The binder, a nanobody, covered a largely nonpolar stretch near the C-terminus of a cold-shock protein from Alphaproteobacteria, where a loop runs into a short helix. Its footprint extended onto a second loop and the acidic side chains of a neighboring strand. Nothing here rests on binding measurements; every structure and effect was predicted.

Target sequence: MYGKITKFRPDLGYGVISAENGRKYRFAKGQILNSADPLIGEGVDFELVASRPAQIIMMAGSPWTAFGGAR

Starting binder, numbered sequentially rather than by an antibody scheme: EVQLVESGGGVVQPGGSLRLSCAASGFTLRYYFMYWYRQAAGIERELIASIFHRGSTKYVDSVKGRFTISRDNSENTMYLQMNSLRAEDTGLYYCARLKENTHTLDLRNFYWGQGTLVTVSS

This is the structural model for those sequences.
Amino acid sequence: MYGKITKFRPDLGYGVISAENGRKYRFAKGQILNSADPLIGEGVDFELVASRPAQIIMMAGSPWTAFGGAR
Amino acid sequence: EVQLVESGGGVVQPGGSLRLSCAASGFTLRYYFMYWYRQAAGIERELIASIFHRGSTKYVDSVKGRFTISRDNSENTMYLQMNSLRAEDTGLYYCARLKENTHTLDLRNFYWGQGTLVTVSS
Repeated sequence: MYGKITKFRPDLGYGVISAENGRKYRFAKGQILNSADPLIGEGVDFELVASRPAQIIMMAGSPWTAFGGAR
Repeated sequence: EVQLVESGGGVVQPGGSLRLSCAASGFTLRYYFMYWYRQAAGIERELIASIFHRGSTKYVDSVKGRFTISRDNSENTMYLQMNSLRAEDTGLYYCARLKENTHTLDLRNFYWGQGTLVTVSS
């Protein structure tokens, strides 16, 4: 499932994902698997486990971004 | 410490095949987007292929259908199978991963291996 980070509190280590299904999910920085800091406006890929985000991957530099849609 | 080590380069004739390896250490390869770049003499490194953290792949048109990325997550290693090689494929081949907290594909934003040389000549 894809979404974007729309809020993040660096001092508190949590934020909000606004997902492609139109819903918002709270996440903790420690749930990010690829060691990237959350950045507001950046895409994420994640799973829902018990209605909570899990397996969060920051999408910066993704294959889709790398090829610019055309490459 | 993040390290990438390419291997498997060599000299082949046009139409030949090579399989490159990228051994990764210091991180879990399957959580990251991974990339193959190549560099011909006198040109900047160019992106040729990538693998998504979920395993899907993308290729530039010049290699699509001839090159295949794969990986072995138990060995923490990525591969590039290169078939139907052409003289224009000659160059140094690098595997790459983006550095932490980077959001663009500027060449300065990657961890690089040392490269492995592929020479396609008759």

At the outset, binder F33 in CDR1 lay across target I57, M59 and G61 through P63. CDR2 and nearby framework residues covered the target helix at P63, W64, A66 and F67, binder H53 and R54 met target D45, and CDR3 reached target D37, A60 and G61. This design was the first reference, and each candidate was built on and compared with the reference of the moment.

## Candidate 1: S50->V/H53->L

Per the prediction, S50->V/H53->L appeared to compromise binding, and the reference was kept. In CDR2, S50 had rested against target P63 and F67, while H53 had hydrogen-bonded to target D45 and touched I57. Leucine cannot make that hydrogen bond, a plausible cost, but the candidate could not be placed reliably and neither substitution was tested alone.

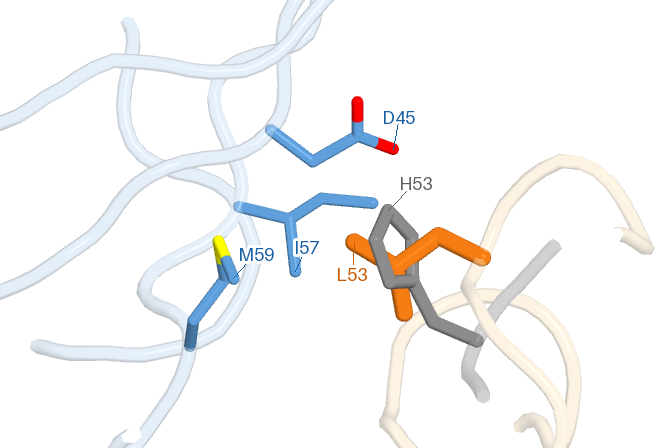
Binder H53->L near target D45, I57 and M59, with the old side chain in gray, the new one in orange and target residues in blue. Each close-up shows one of several predicted models, with close polar atoms joined by dashes; a bond that most other predictions lack is treated as absent in the text.

## Candidate 2: Y32->P/L105->N

Y32->P/L105->N probably left the binder holding the target less tightly, as modelled, and was dropped. Y32 in CDR1 had touched target N34 and hydrogen-bonded to S35; L105 in CDR3 had lain against target G61 and A66. No dependable pose emerged. Proline removes the hydroxyl and constrains the backbone, and asparagine makes a nonpolar contact polar, so either could have been responsible.

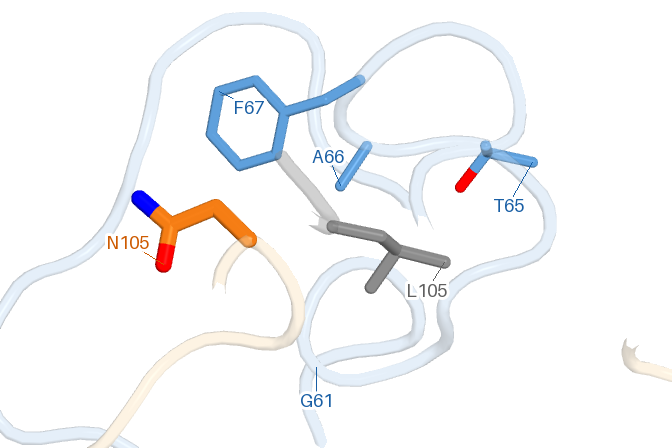
Binder L105->N beside target G61, T65, A66 and F67.

## Candidate 3: Y31->K/L98->I

The predicted effect of Y31->K/L98->I on binding was detrimental, so the reference stood. Y31 in CDR1 had leaned on target L33, and L98 in CDR3 on target G61. The new contacts were uncertain. A charge beside the target leucine, or a β-branched side chain against the glycine backbone, may have fitted poorly.

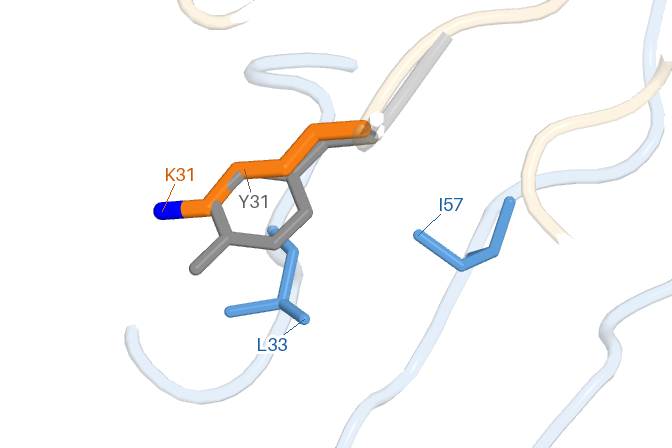
Binder Y31->K near target L33 and I57, with the candidate laid onto the reference pose.

## Candidate 4: Y31->F/T102->I

Following Y31->F/T102->I, the modelled complex was about equally stable, and the pair was not adopted. Binder F31 met target L33 as tyrosine had, suggesting that the ring sufficed without its hydroxyl. In CDR3, position 102 only grazed target A60 with either side chain. Binder H103 gained a hydrogen bond to target E42 without evident net benefit.

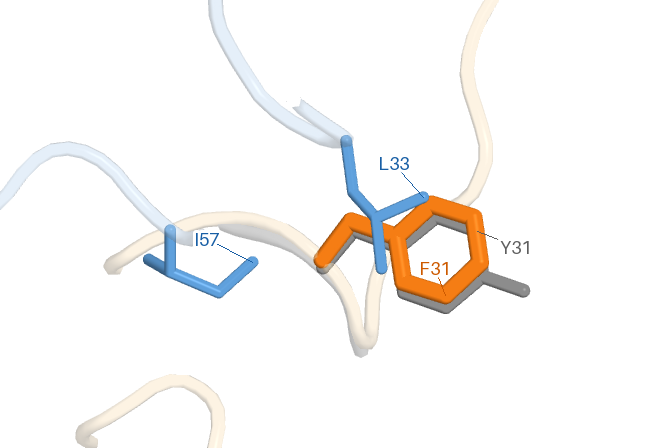
Binder Y31->F with target L33 and I57.

## Candidate 5: K58->I/H103->N

With K58->I/H103->N swapped in, the design ended up a far stronger predicted binder and became the reference. In CDR2, I58 covered the same target P63, W64 and F67 as lysine, without bringing a charge to those rings. In CDR3, H103 had touched target L39, E42 and A60; N103 kept A60 and hydrogen-bonded to target T65 and the G61 backbone.

Binder N101 also shifted its packing and backbone hydrogen bond from target D37 to A60, binder H53 reached target M59, and binder L105 left target G61. A better nonpolar match and the new hydrogen bonds may both have helped.

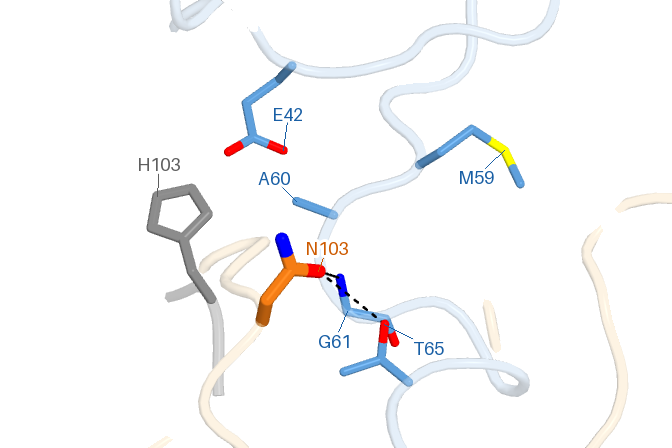
Binder H103->N among target E42, A60, G61 and T65, with the old binder laid onto the new pose.

## Candidate 6: I58->W/L98->H

In the calculation, I58->W/L98->H appeared to compromise binding severely, and it was discarded. Binder I58 had fitted against target P63, W64 and F67, and binder L98 against target G61. Tryptophan may have been too bulky, or histidine too polar, but there was no trustworthy pose against which to check either idea.

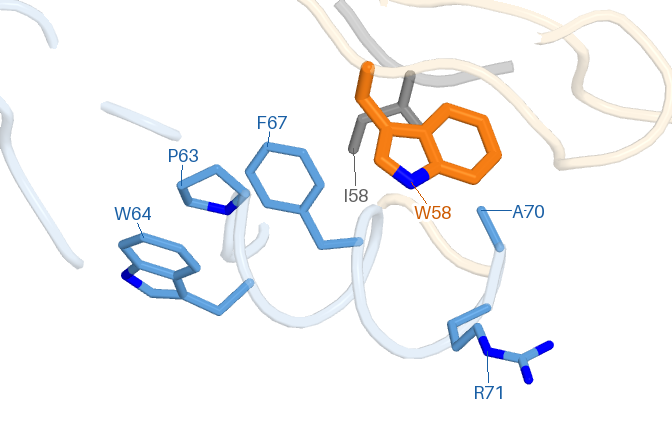
Binder I58->W near target P63, W64 and F67.

## Candidate 7: F52->I

F52->I probably loosened the binder's predicted hold and was not retained. This CDR2 phenylalanine had touched target P63 and W64, whereas isoleucine reached only P63. Aromatic rings pack well against proline and tryptophan, so the position seemed to need the ring's breadth as well as its nonpolar character.

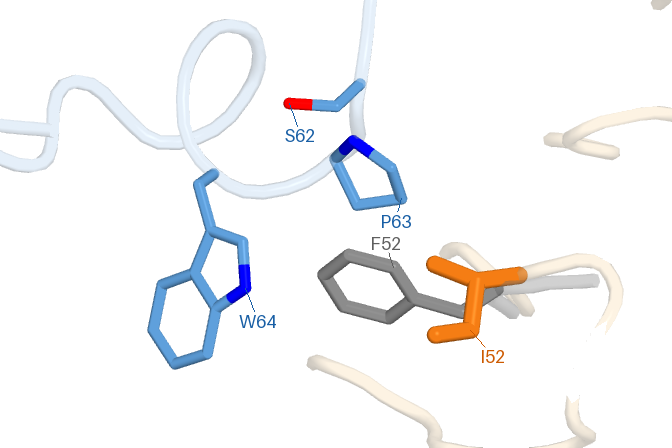
Binder F52->I beside target S62, P63 and W64.

## Candidate 8: N101->V

The computed effect of N101->V on binding was favorable, making this the reference. The CDR3 asparagine had touched target A60 and hydrogen-bonded to its backbone. Valine gave up that bond but nestled among target A36, M58 and A60, and the added nonpolar burial presumably outweighed the loss. Binder F52 and L105 also regained target M59 and G61, respectively.

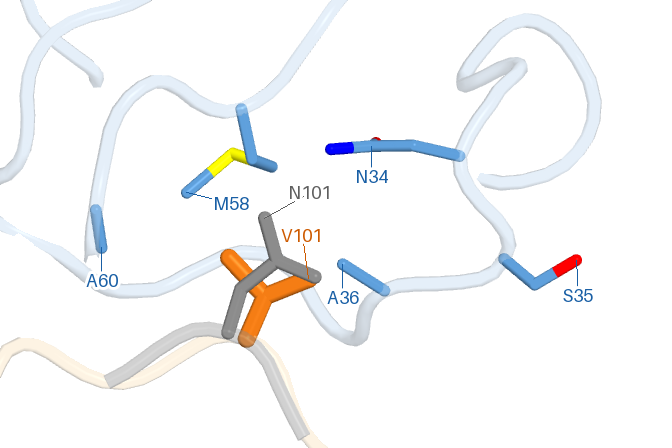
Binder N101->V among target N34, S35, A36, M58 and A60.

## Candidate 9: V101->K

After V101->K, the complex was predicted to be far less stable, so valine stayed. Lysine abandoned target A36, M58 and A60 for a salt bridge with D37. Meanwhile binder F52 lost target M59, and binder I58 lost target P63 and W64. The charge pair apparently could not repay the packing lost in both CDR3 and CDR2.

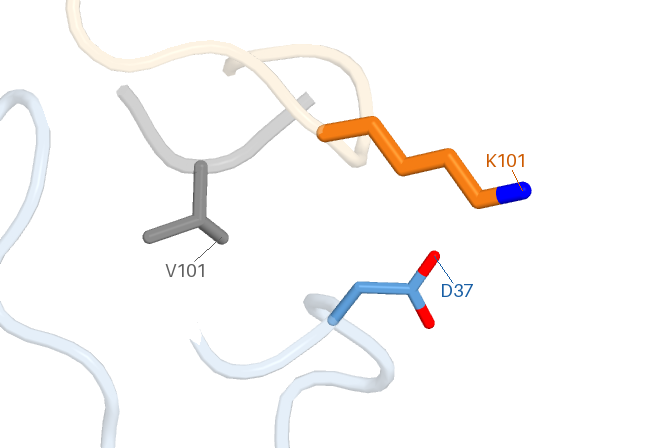
Binder V101->K and target D37, with the old binder laid onto the new pose.

## Candidate 10: Y31->Q/L105->A

Swapping in Y31->Q/L105->A gave a much weaker binder in the model, and the reference held. Binder Y31 had covered target L33, and binder L105 had spanned target G61, T65 and A66. The candidate's placement was unresolved, but both substitutions removed nonpolar surface, which could explain the decline.

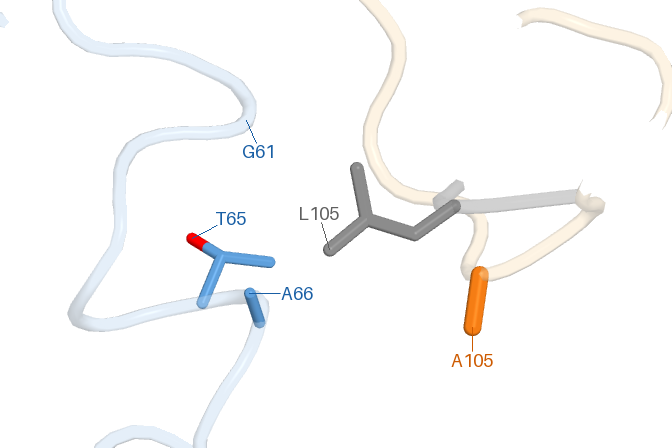
Binder L105->A near target G61, T65 and A66, with the candidate laid onto the reference pose.

## Candidate 11: F33->R/F52->V

As computed, F33->R/F52->V appeared to impair binding greatly and was set aside. Binder F33 had stretched from target I57 and M59 to G61, S62 and P63, while binder F52 had met target M59, P63 and W64. No reliable complex was obtained. Removing both rings and adding a charge likely disrupted the center of the interface.

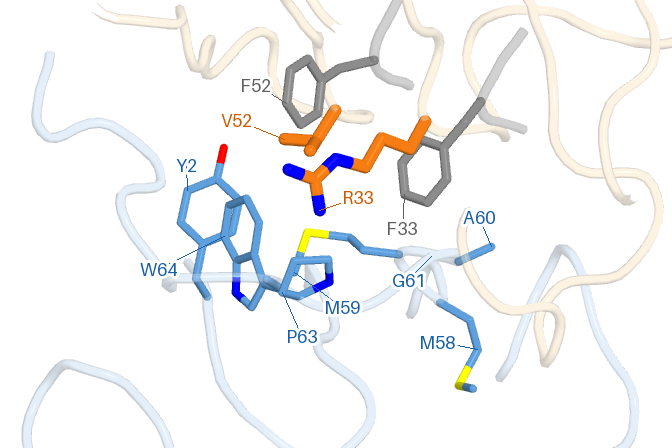
Binder F33->R/F52->V around target M59, G61, P63 and W64.

## Candidate 12: Y35->L

Y35->L probably left the binder attached far less tightly, according to the prediction, so tyrosine was kept. At the end of CDR1, Y35 had hydrogen-bonded to the backbone of target G61 and touched A66. Leucine is shorter and has no hydroxyl. Although its position was uncertain, the result suggested that reaching this backbone mattered.

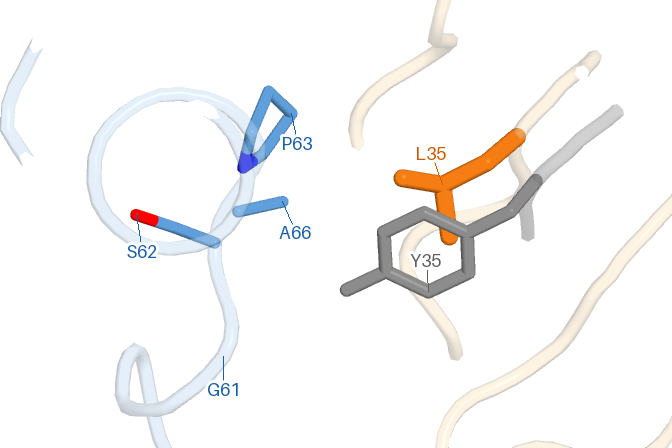
Binder Y35->L near target G61, S62, P63 and A66.

## Candidate 13: R54->N/I58->K

The effect of R54->N/I58->K on modelled binding was detrimental, and neither was carried forward. In CDR2, N54 made no lasting contact where arginine had formed a salt bridge with target D45. The restored K58 touched target W64, F67 and R71 but missed P63. The lost charge pair and a lysine near a target arginine were both plausible costs.

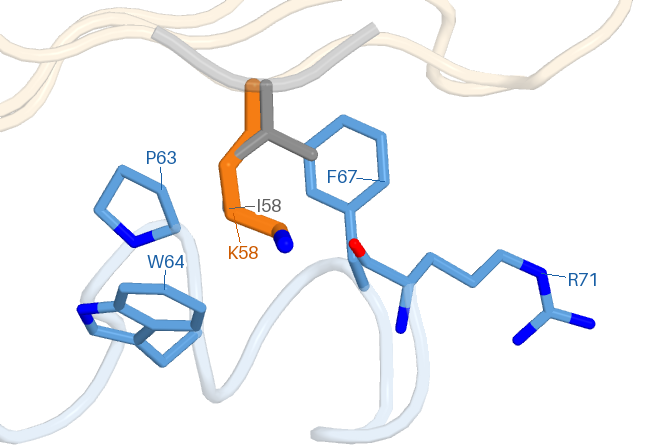
Binder I58->K with target P63, W64, F67 and R71.

## Candidate 14: F33->L

Following F33->L, the computed complex was much less stable, and the reference was unchanged. The binder's ring had lain along target I57, M59 and G61 through P63; the leucine variant could not be positioned with confidence. Because this lone substitution preserved nonpolar character, a broad, flat face seemed to be what the target loop required.

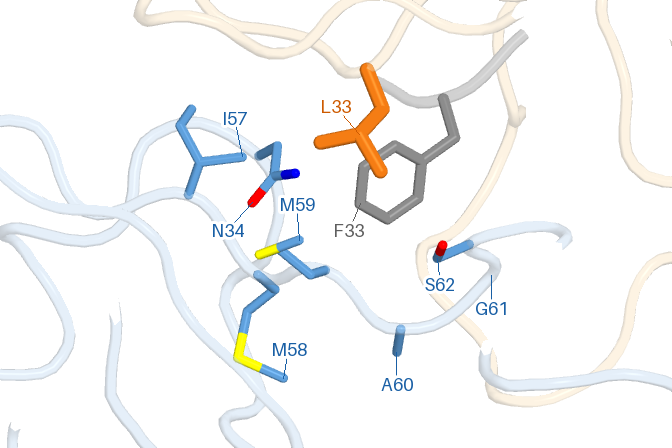
Binder F33->L beside target I57, M59, G61 and S62.

## Candidate 15: Y59->W/T104->D

With Y59->W/T104->D in place, the design was a stronger predicted binder and became the reference. Position 59 in CDR2 only brushed target F67 before and after, and position 104 in CDR3 had no persistent contact either way. Elsewhere, binder V101 traded target A36 for N34 and S35, and binder N103 added packing against target T65. Binder Y32 lost its hydrogen bond to target S35, and binder L105 lost target G61. These mixed shifts did not explain the gain.

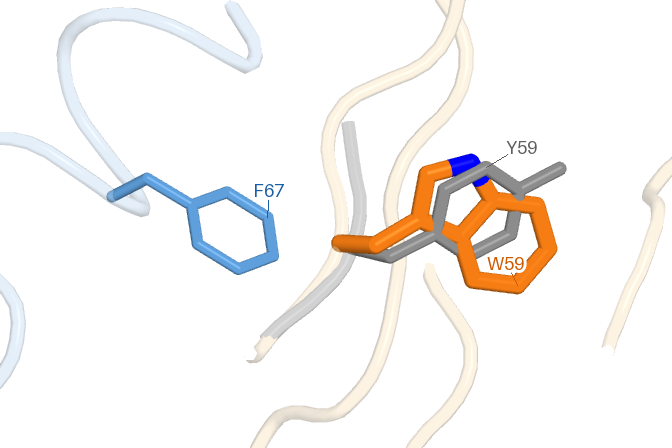
Binder Y59->W near target F67.

## Candidate 16: Y35->T/F52->Y

Per the model, Y35->T/F52->Y appeared to compromise binding heavily and was not kept. Binder T35 lost the hydrogen bond to target G61 and the contact with A66, scarcely reaching P63. Binder Y52 retained target M59 but lost S62, P63 and W64. Framework L47 moved from target A66 and F67 to P63 and W64, and binder S50 exchanged target P63 for a hydrogen bond to W64. The helix seemed to have slipped across the binder.

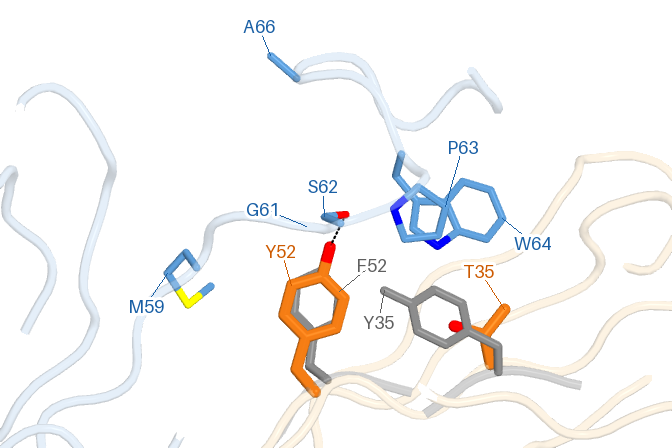
Binder Y35->T/F52->Y among target M59, G61, P63, W64 and A66.

## Candidate 17: I58->L

I58->L probably left predicted binding about as tight, and isoleucine remained. Both side chains covered target P63, W64 and F67, suggesting that this patch accepted a medium aliphatic residue regardless of where it branched.

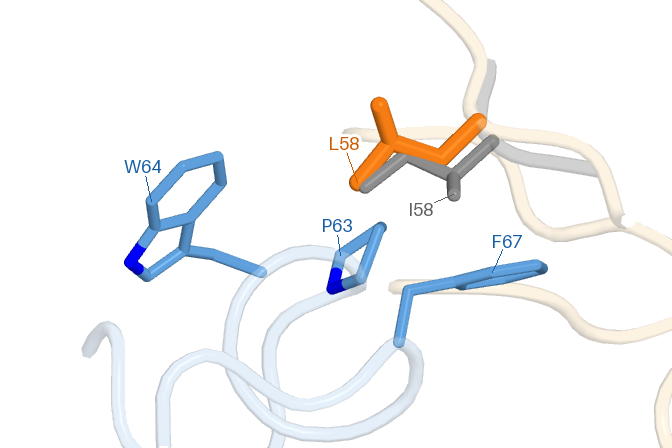
Binder I58->L against target P63, W64 and F67.

## Candidate 18: F33->R/Y35->L

The expected effect of F33->R/Y35->L on binding was strongly detrimental, and the reference stood. Binder F33 had covered target M59 and G61 through P63, and binder Y35 had engaged target A66 and the G61 backbone. No credible pose resulted. Y35->L alone had already been very costly, so the arginine's share could not be judged.

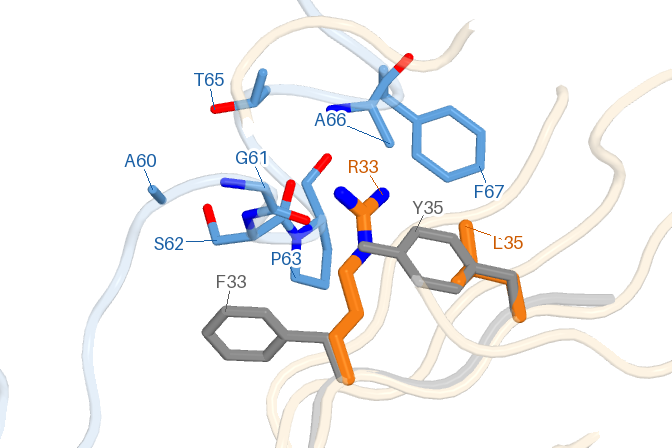
Binder F33->R/Y35->L near target G61, S62, P63 and A66, with the candidate laid onto the reference pose.

## The final design

Candidate 15 was the best overall, carrying K58->I/Y59->W/N101->V/H103->N/T104->D. It was predicted to bind far better than the start, with moderate confidence in its modelled interface.

Final sequence: EVQLVESGGGVVQPGGSLRLSCAASGFTLRYYFMYWYRQAAGIERELIASIFHRGSTIWVDSVKGRFTISRDNSENTMYLQMNSLRAEDTGLYYCARLKEVTNDLDLRNFYWGQGTLVTVSS

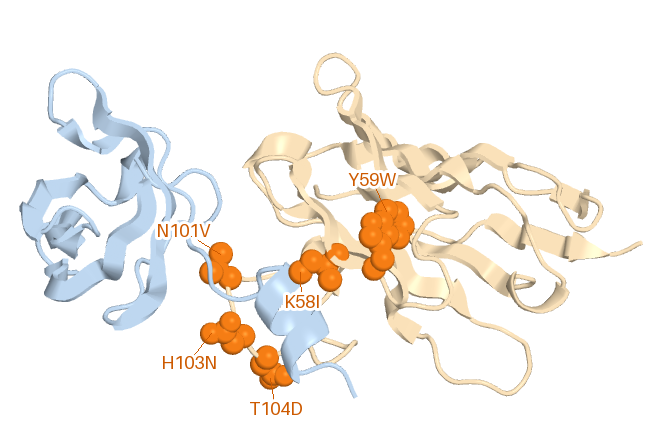
The whole final complex, with the target in pale blue, the binder in pale orange and side chains that differ from the start as orange spheres.

The predictions favored a binder that covered target M58 through F67 with nonpolar side chains and supplied hydrogen bonds to the G61 backbone. Single substitutions gave the clearest support to aromatic rings at binder positions 33 and 52, tyrosine at 35, a compact nonpolar residue at 101, and either isoleucine or leucine at 58.

Paired substitutions pointed less firmly to binder N103 for bonding to target G61 and T65, binder H53 and R54 opposite target D45, rings at binder 31 and 32, and leucines at 98 and 105. Binder W59 and D104 were favored together, for no clear structural reason. The changes to avoid were replacing the central rings with smaller side chains, trading the packing at 101 for a salt bridge and, more tentatively, placing positive charge or excess bulk against the target's nonpolar loop and helix.